# Side-chain substitutions in a minibinder against phytanoyl-CoA dioxygenase

The site on phytanoyl-CoA dioxygenase from sulfur-oxidizing symbionts posed a problem of mixed chemistry. Built largely from loops, it placed nonpolar side chains beside charges and exposed backbone groups. A 66-residue minibinder had to cover the nonpolar surface while finding partners for any polar groups it shielded from water.

Target sequence: MNVNTKGTGSNANNRPDKQVNVRESYLNDDYLVIRQALDQTCVDILAGECDRLSADEENFDQLIAARKNLDGRLVRDRLDPLSRISEVFKELSNNNAITSIVSNLFDGDCHLFKDKLIYKPPGTTGYLLHQDYTRYSFTGIPASDILSVMIPIDPATEQSGAITIFSGYTDKILPAPPGDPYAADPSAVNLDEGIMIELEPGDLLLFHSAAPHLSGPNLTHHPRRAAFITYNHGKYGQQYNHYYAGRESTYSNE

Starting binder sequence: MTQEERKKKLKKELRAYLKAKDSVGIIKTLQKLNDEDPEDEEFRRMYNRFNLAFEKYMQGFPKYYE

Predicted complex (target, then binder):
């Protein structure tokens, strides 16, 4: 029995045109969250590798940029580059669960551009507002053709200092404070519109190389470790060695 | 002391450290407040305001980017 009603509105929420593919979501928002893209076996392997790397004092002395924290302690900050010292993370950078998503967002193949592991131990101060692309622009690759994948090893929560991203600022490099050319001046964004993104191990956060972001201190008693694996669009070829050679030249001029 | 009394004392300490720009005191007191009650609305507001403006407390410290 057909019942014609003059009602409007409520059925629009389930229409096929609301099934936006992940690429459109990324292009609109400058970031994309994929929940539980990595299974528990992968998560456990990554956590074990991070424990191994932390126990290796040789890696700390050679590859980790140590950080002078606001509380006066010297803390482990990061391993950068990562795949050169970890076969596990090298294999992760080629994992189809990740690269298939990245290739979809690029509408093309992808290559590893750079990588790092950030430790963020308990009490570690936050990270200032910036756009990663300020460090990548010397390669000549457009910002839209570089993106990063944040892979949490530990929960990223408000209390552990989850990343806040600002959407709508990817069309240019924002003004920097004097003396700090790789930062973004907080006055250049609407700070009230930042989106804090909480993540669990197994989740992925993908974000545009020019998306401004920051994170607060880790107030918990656990590290907030995360790998950041950055990819470039495949049409630019393999850039990993080029990036790191150019980065060394940039840092030695500072 | 009750939880509310401990929180009140810690919030007073945090406000004093923020005024003095005492970075050691700020971080340690934020951690103590988080241990005491991470869901306290006033604490979360103070923490988030600190996060958005913490460059003001970085004078004399190396700056780091994620």
């Amino acid at each position: 029995m057909n019942v014609n009603t003059k009602g409007t509105g409520s059925n629009a929420n389930n229409r096929p045109d609301k099934q936006v593919n992940v690429r459109e979501s990324y292009l609109n928002d400058d970031y994309l969250v994929i929940r539980q893209a990595l299974d528990q076996t992968c998560v456990d392997i990554l956590a074990g590798e991070c424990d191994r790397l932390s126990a290796d004092e040789e890696n700390f002395d050679q590859l980790i940029a140590a950080r002078k924290n606001l509380d006066g302690r010297l803390v482990r900050d990061r391993l950068d580059p990562l795949s050169r010292i970890s076969e596990v993370f090298k294999e992760l950078s080629n994992n189809n669960a990740i690269t298939s998503i990245v290739s979809n967002l690029f509408d093309g193949d992808c290559h590893l551009f750079k990588d790092k592991l950030i430790y963020k131990p308990p009490g570690t101060t936050g990270y200032l507002l910036h756009q990663d692309y300020t460090r990548y622009s010397f390669t000549g690759i457009p910002a839209s053709d570089i993106l990063s994948v944040m892979i949490p090893i530990d929960p990223a929560t408000e209390q552990s200092g989850a990343i806040t991203i600002f959407s709508g600022y990817t069309d240019k490099i924002l003004p920097a404070p004097p003396g700090d050319p790789y930062a973004a001046d907080p006055s250049a964004v609407n700070l009230d519109e930042g989106i804090m993104i909480e993540l669990e191990p197994g989740d992925l956060l993908l974000f545009h190389s020019a998306a401004p972001h920051l994170s607060g201190p880790n107030l918990t008693h656990h590290p907030r470790r995360a790998a950041f694996i950055t990819y470039n669009h495949g049409k630019y070829g393999q850039q990993y060695n080029h990036y790191y050679a150019g980065r060394e030249s940039t840092y030695s001029n500072e | 002391m009750t939880q509310e009394e401990r929180k009140k004392k810690l919030k007073k300490e945090l406000r004093a450290y923020l005024k003095a720009k005492d970075s050691v005191g700020i971080i340690k007191t934020l951690q103590k407040l988080n241990d005491e009650d991470p869901e306290d609305e006033e604490f979360r507001r103070m923490y988030n305001r600190f996060n958005l403006a913490f460059e003001k407390y970085m004078q004399g410290f190396p700056k780091y980017y994620e």

The binder faced the target with helix 2, helix 3 and a C-terminal tail. Each trial modified the incumbent, the best design at that point, and was ranked against it. All structures and outcomes were computational predictions, with none checked by experiment.

## 1. L30G/R44K

L30G/R44K ranked far worse than the starting design. In helix 2, L30 had rested against target L219, while R44 in helix 3 had formed a salt bridge with target E158. Glycine removed a nonpolar side chain, whereas lysine preserved the positive charge. The variant could not be placed reliably, so its contacts were unknown.

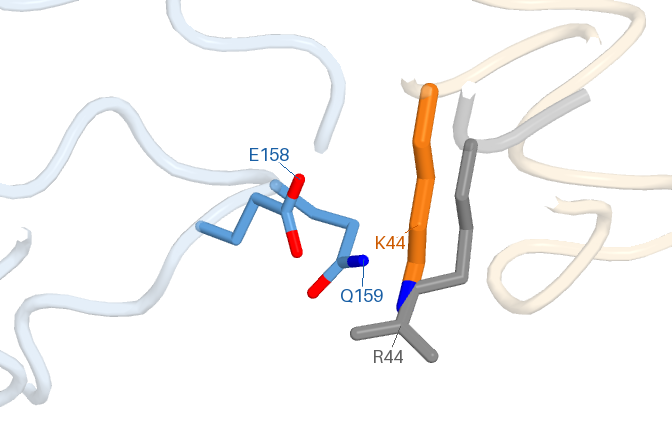
R44K near target E158 and Q159, with the old side chain gray, the new one orange and target residues blue. In every panel, a dashed line is a polar contact in that particular model; the text counts only contacts that most of the models share.

## 2. M58G/E66N

With M58G/E66N, the design ranked far worse. M58 in helix 3 had covered target L70 and T125. The terminal E66 had reached target I118, Y127, I163 and F228, with a hydrogen bond to S215 and a salt bridge to R224. No dependable binding geometry emerged, and lost packing, lost charge or a glycine-weakened helix could each have contributed.

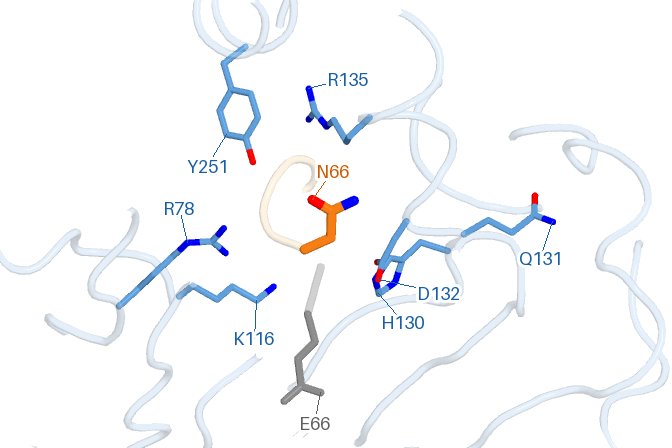
E66N with target residues including R78, K116 and H130.

## 3. I27Y

I27Y ranked worse. The tyrosine in helix 2 kept isoleucine's contacts with target L70 and P217, reached L219 and hydrogen-bonded to the G123 backbone. Binder Q31 and F43, however, lost contact with target L219. The larger ring may have made its gains by displacing useful neighbors.

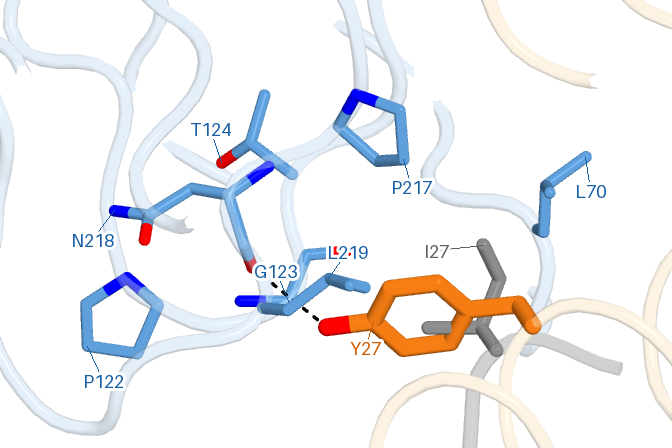
I27Y beside target L70, G123, P217 and L219.

## 4. D35Q/F54A

The pair D35Q/F54A ranked worse than the incumbent. D35 in helix 2 had hydrogen-bonded to target H221, which glutamine only grazed. F54 in helix 3 had lain across target T125 through L128, whereas alanine scarcely reached L128. Binder Y64 also lost its backbone hydrogen bond to target L128. Both substitutions plausibly loosened the interface.

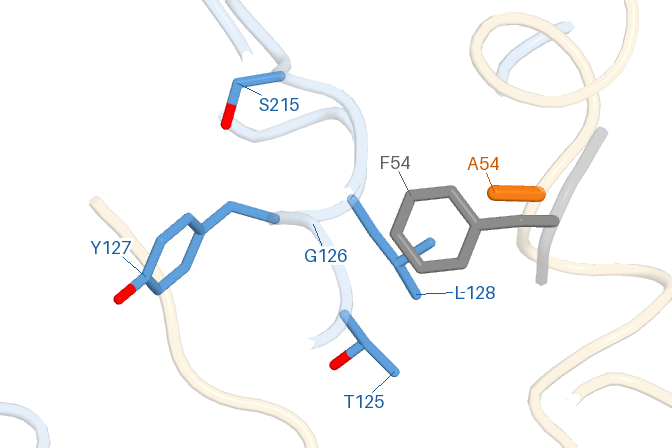
F54A with target T125 through L128 and S215.

## 5. L30V

L30V ranked far worse, and the model gave no trustworthy placement. Valine is nonpolar but shorter than leucine and less favorable in a helix. Position 30 may therefore have needed leucine to reach target L219, to support helix 2, or both.

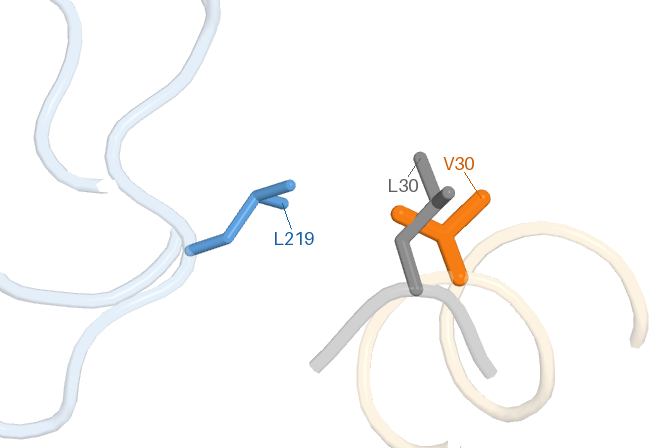
L30V and target L219.

## 6. Q31L/Y64W

The variant carrying Q31L/Y64W ranked worse. Leucine in helix 2 retained contact with target L219 and added G123. In the tail, tryptophan spread onto more of the target, including A66, R78 and Y251, but lacked tyrosine's hydrogen bond to the K68 backbone. Broader coverage may not have repaid that loss, although neither substitution was tested alone.

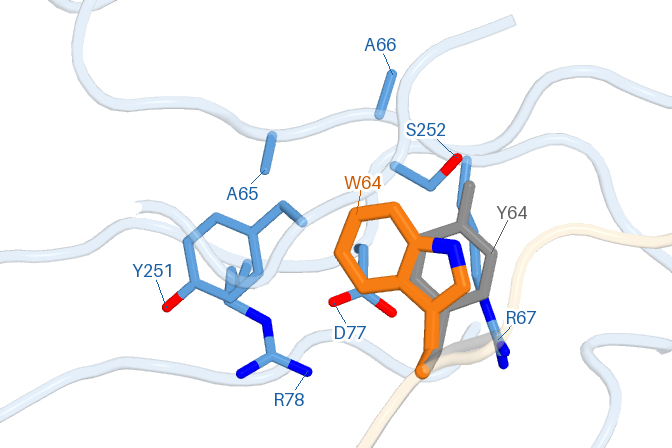
Y64W among target residues including A66, R67, R78 and Y251.

## 7. E55K

E55K left the design ranking worse. Glutamate in helix 3 had leaned on target P186, while lysine only brushed L128. The salt bridge between binder K63 and target D180 also disappeared, suggesting that the charge reversal disturbed the local arrangement.

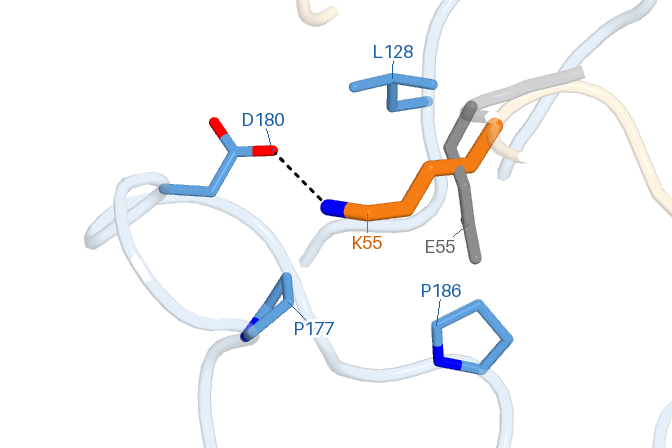
E55K with target L128, P177, D180 and P186.

## 8. E66W

Against the incumbent, E66W ranked worse. Tryptophan gave up glutamate's links to target S215 and R224 and settled against Y127, H130, D132, R135 and Y182. Binder K63 lost its salt bridge, and binder Y64 its backbone pairing with target L128. A bulky neutral residue apparently could not use the glutamate's site and shifted the tail.

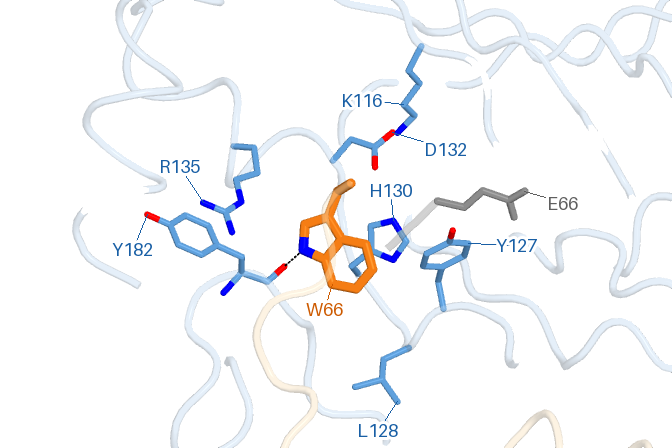
E66W near target Y127, H130, R135 and Y182, with the old binder laid onto the new pose.

## 9. L30K/N51L

L30K/N51L ranked far worse and yielded no reliable complex. It introduced a charge where L30 had met the nonpolar target L219, and a hydrocarbon side chain where N51 in helix 3 had met target G216. The result fitted the sensitivity seen with L30V, but left the effect of N51L unresolved.

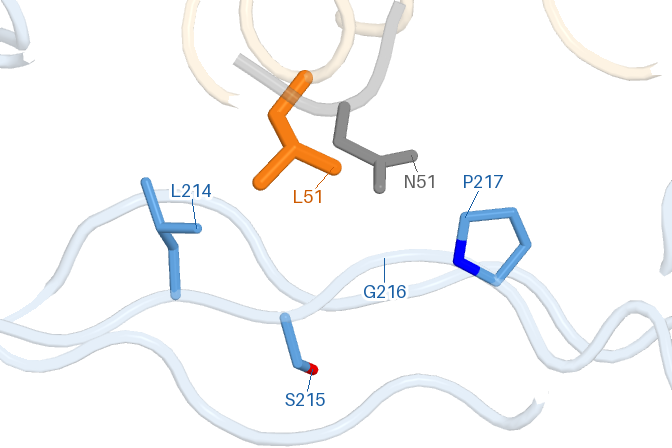
N51L beside target L214 through P217.

## 10. N51T

N51T ranked far better and became the incumbent. Threonine sat against target G216, as asparagine had. Elsewhere, binder Y65 gained contact with target Y182, and binder N48 lost its hydrogen bond to target E158. A compact side chain may have fitted more closely against the glycine, but the contacts did not explain so large a gain.

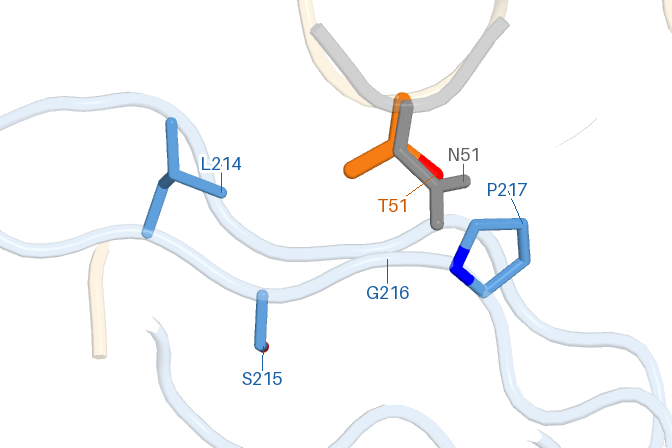
N51T beside target L214 through P217.

## 11. Q31M

Q31M ranked about the same and was not kept. Methionine preserved glutamine's contact with target L219 and extended to G123. Target L70 gained binder K28 as a neighbor but lost binder S23 and M58, so the changes may have offset one another.

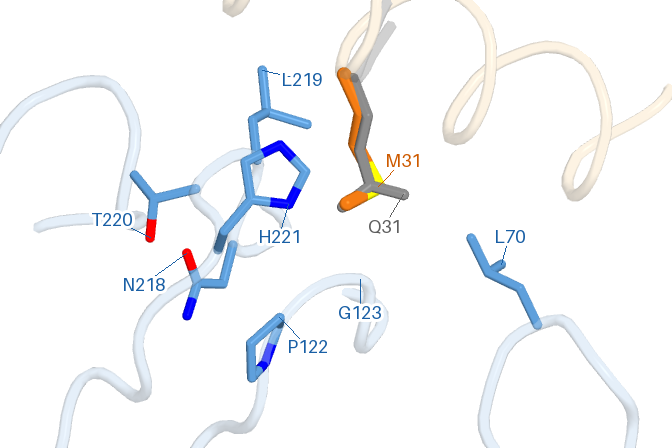
Q31M with target residues including L70, G123 and L219.

## 12. N34G/E66D

Together, N34G/E66D ranked far worse. N34 in helix 2 had contacted target Q159 and L219, whereas glycine hardly met Q159. Aspartate kept the charge at position 66 but left target S215 and R224, forming salt bridges with R78, K114 and R247 close to the like-charged D80. Its shorter reach may have mattered, as may glycine's flexibility.

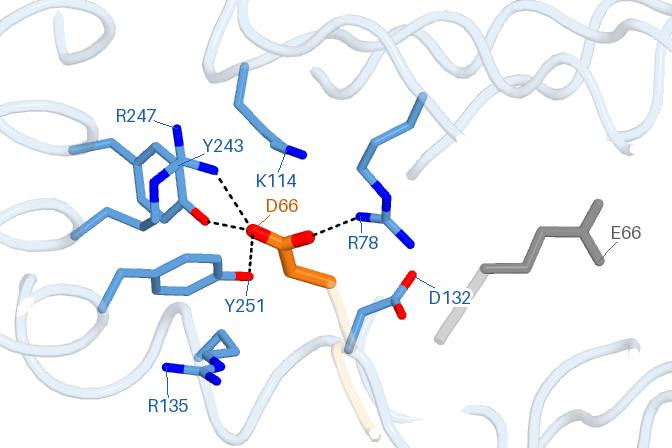
E66D near target R78, K114 and R247, with the old binder laid onto the new pose.

## 13. N48R/F54Q

N48R/F54Q ranked better, and both helix 3 substitutions were carried forward. N48 had lacked a stable partner, while arginine hydrogen-bonded to target T164 and the G194 backbone. Glutamine exchanged phenylalanine's broad packing for hydrogen bonds to the backbone of target G126 and S215. Both offered chemistry suited to exposed loop backbone, and the trial did not separate their effects.

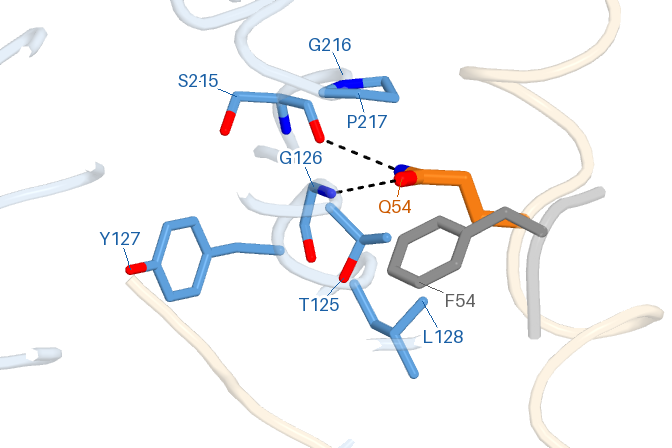
F54Q with target T125 through L128 and S215 through P217.

## 14. N34Y/F61K

The ranking was essentially unchanged by N34Y/F61K, and the incumbent stayed. Tyrosine kept asparagine's contacts and added target T220. In the tail, position 61 left target L70 for D180 and a hydrogen bond to the G179 backbone. Binder Y64 lost its hydrogen bond to target K68, perhaps cancelling any benefit.

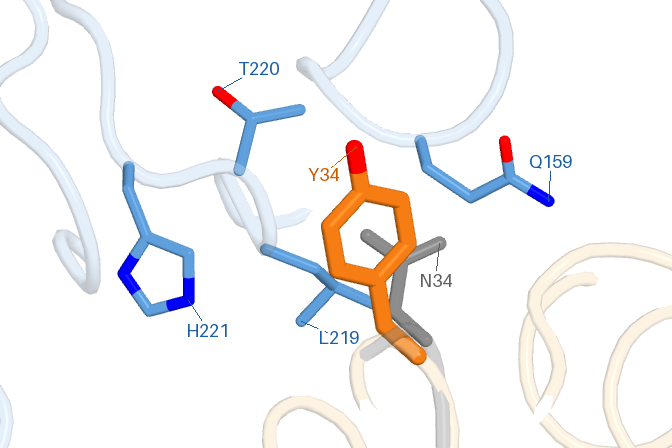
N34Y near target Q159, L219, T220 and H221.

## 15. S23L/Q31M

With S23L/Q31M, the design ranked better and replaced the incumbent. Position 23 in helix 2 moved from target L70 to T125, and methionine again spanned G123 and L219. Binder K28 gained a salt bridge with target D71. The earlier neutral result for Q31M suggested a role for leucine's nonpolar packing, but the background had changed and the pair could have cooperated.

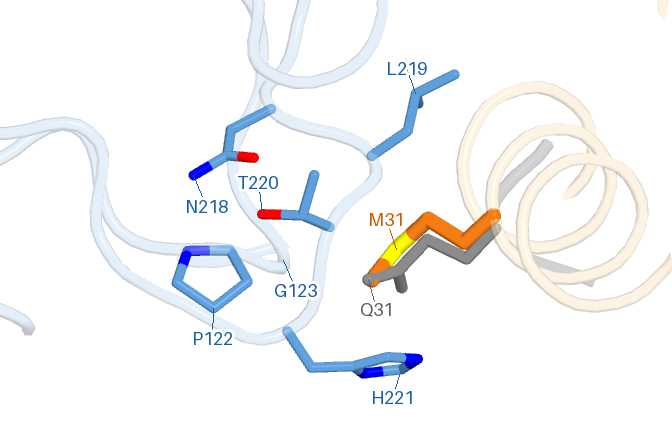
Q31M with target residues including P122, G123 and L219.

## 16. N34S

N34S ranked roughly level with the incumbent and was not retained. Serine lost asparagine's contact with target Q159 but still met L219, suggesting that position 34 did not need to reach both.

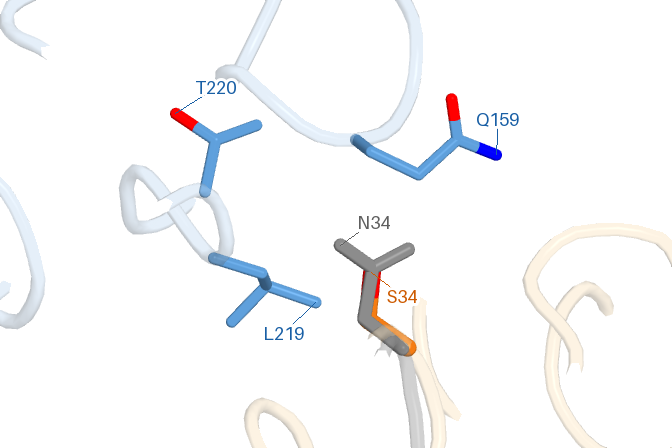
N34S near target Q159, L219 and T220.

## 17. Y65I

Y65I made little difference to the ranking, so tyrosine stayed. Isoleucine preserved this tail position's backbone hydrogen bond to target R78 and its packing against L128 and H130, while exchanging A183 for Y182. The aromatic ring appeared dispensable when another nonpolar group took its place.

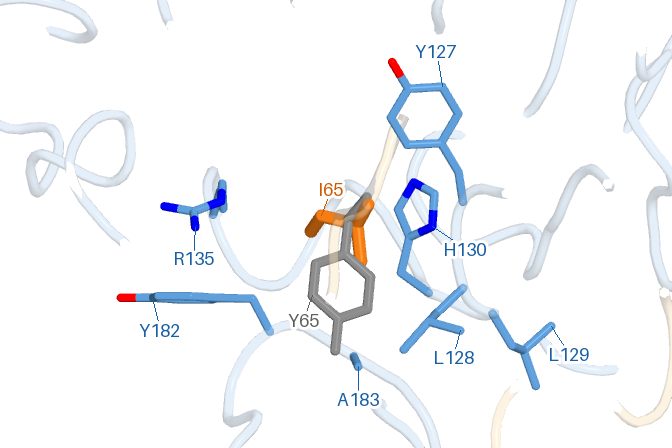
Y65I among target residues including L128, H130, Y182 and A183.

## 18. R48K/P62R

R48K/P62R ranked about the same and was not adopted. Lysine lost arginine's hydrogen bonds to target T164 and G194 and found no lasting partner. Position 62 in the tail remained peripheral, with arginine skimming target A66 as well as T125. Unless P62R compensated, the R48 hydrogen bonds probably contributed little.

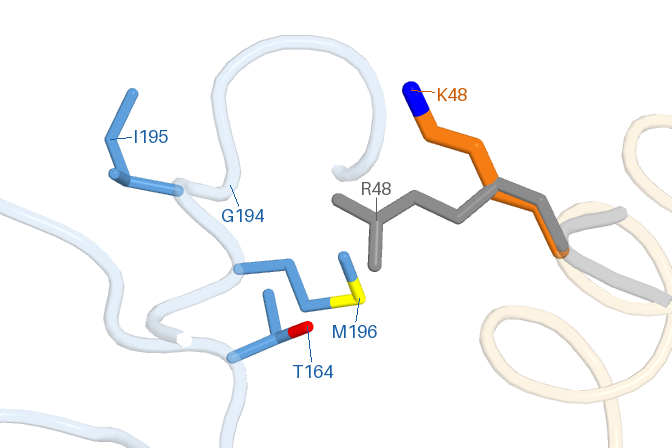
R48K with target T164, G194, I195 and M196.

## The resulting design and the target's preferences

The best design was the incumbent from trial 15, carrying S23L/Q31M/N48R/N51T/F54Q. It ranked far better than the start, and its interface was predicted with confidence.

Final binder sequence: MTQEERKKKLKKELRAYLKAKDLVGIIKTLMKLNDEDPEDEEFRRMYRRFTLAQEKYMQGFPKYYE

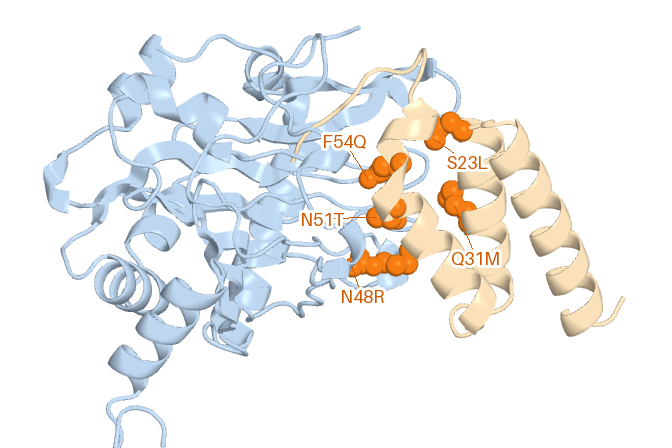
The whole final complex, with the target pale blue, the binder pale orange and side chains that differ from the start as orange spheres.

Along helix 2, the predictions favored well-sized nonpolar side chains: leucine at 30 against target L219, and isoleucine at 27 against target L70 and P217. Leucine at 23 and methionine at 31 were favored as a pair. Position 34 tolerated serine and, alongside F61K, tyrosine.

Along helix 3, they favored compact threonine at 51 against target G216 and glutamate over lysine at 55. Glutamine at 54, hydrogen-bonded to the target's loop backbone, was favored together with arginine at 48, though that arginine appeared replaceable. In the tail, the preferred arrangement had glutamate at 66 reaching target S215 and R224, the backbone of Y64 paired with target L128, and tyrosine or isoleucine at 65.

The predictions argued against shortening binder L30, placing large aromatics at 27 or 66, and reversing the charge at 55. Glycine in the helices and shorter residues at 66 also warranted caution, although that evidence came only from paired substitutions. Extra contacts were a poor guide to predicted binding when they came at the expense of existing ones.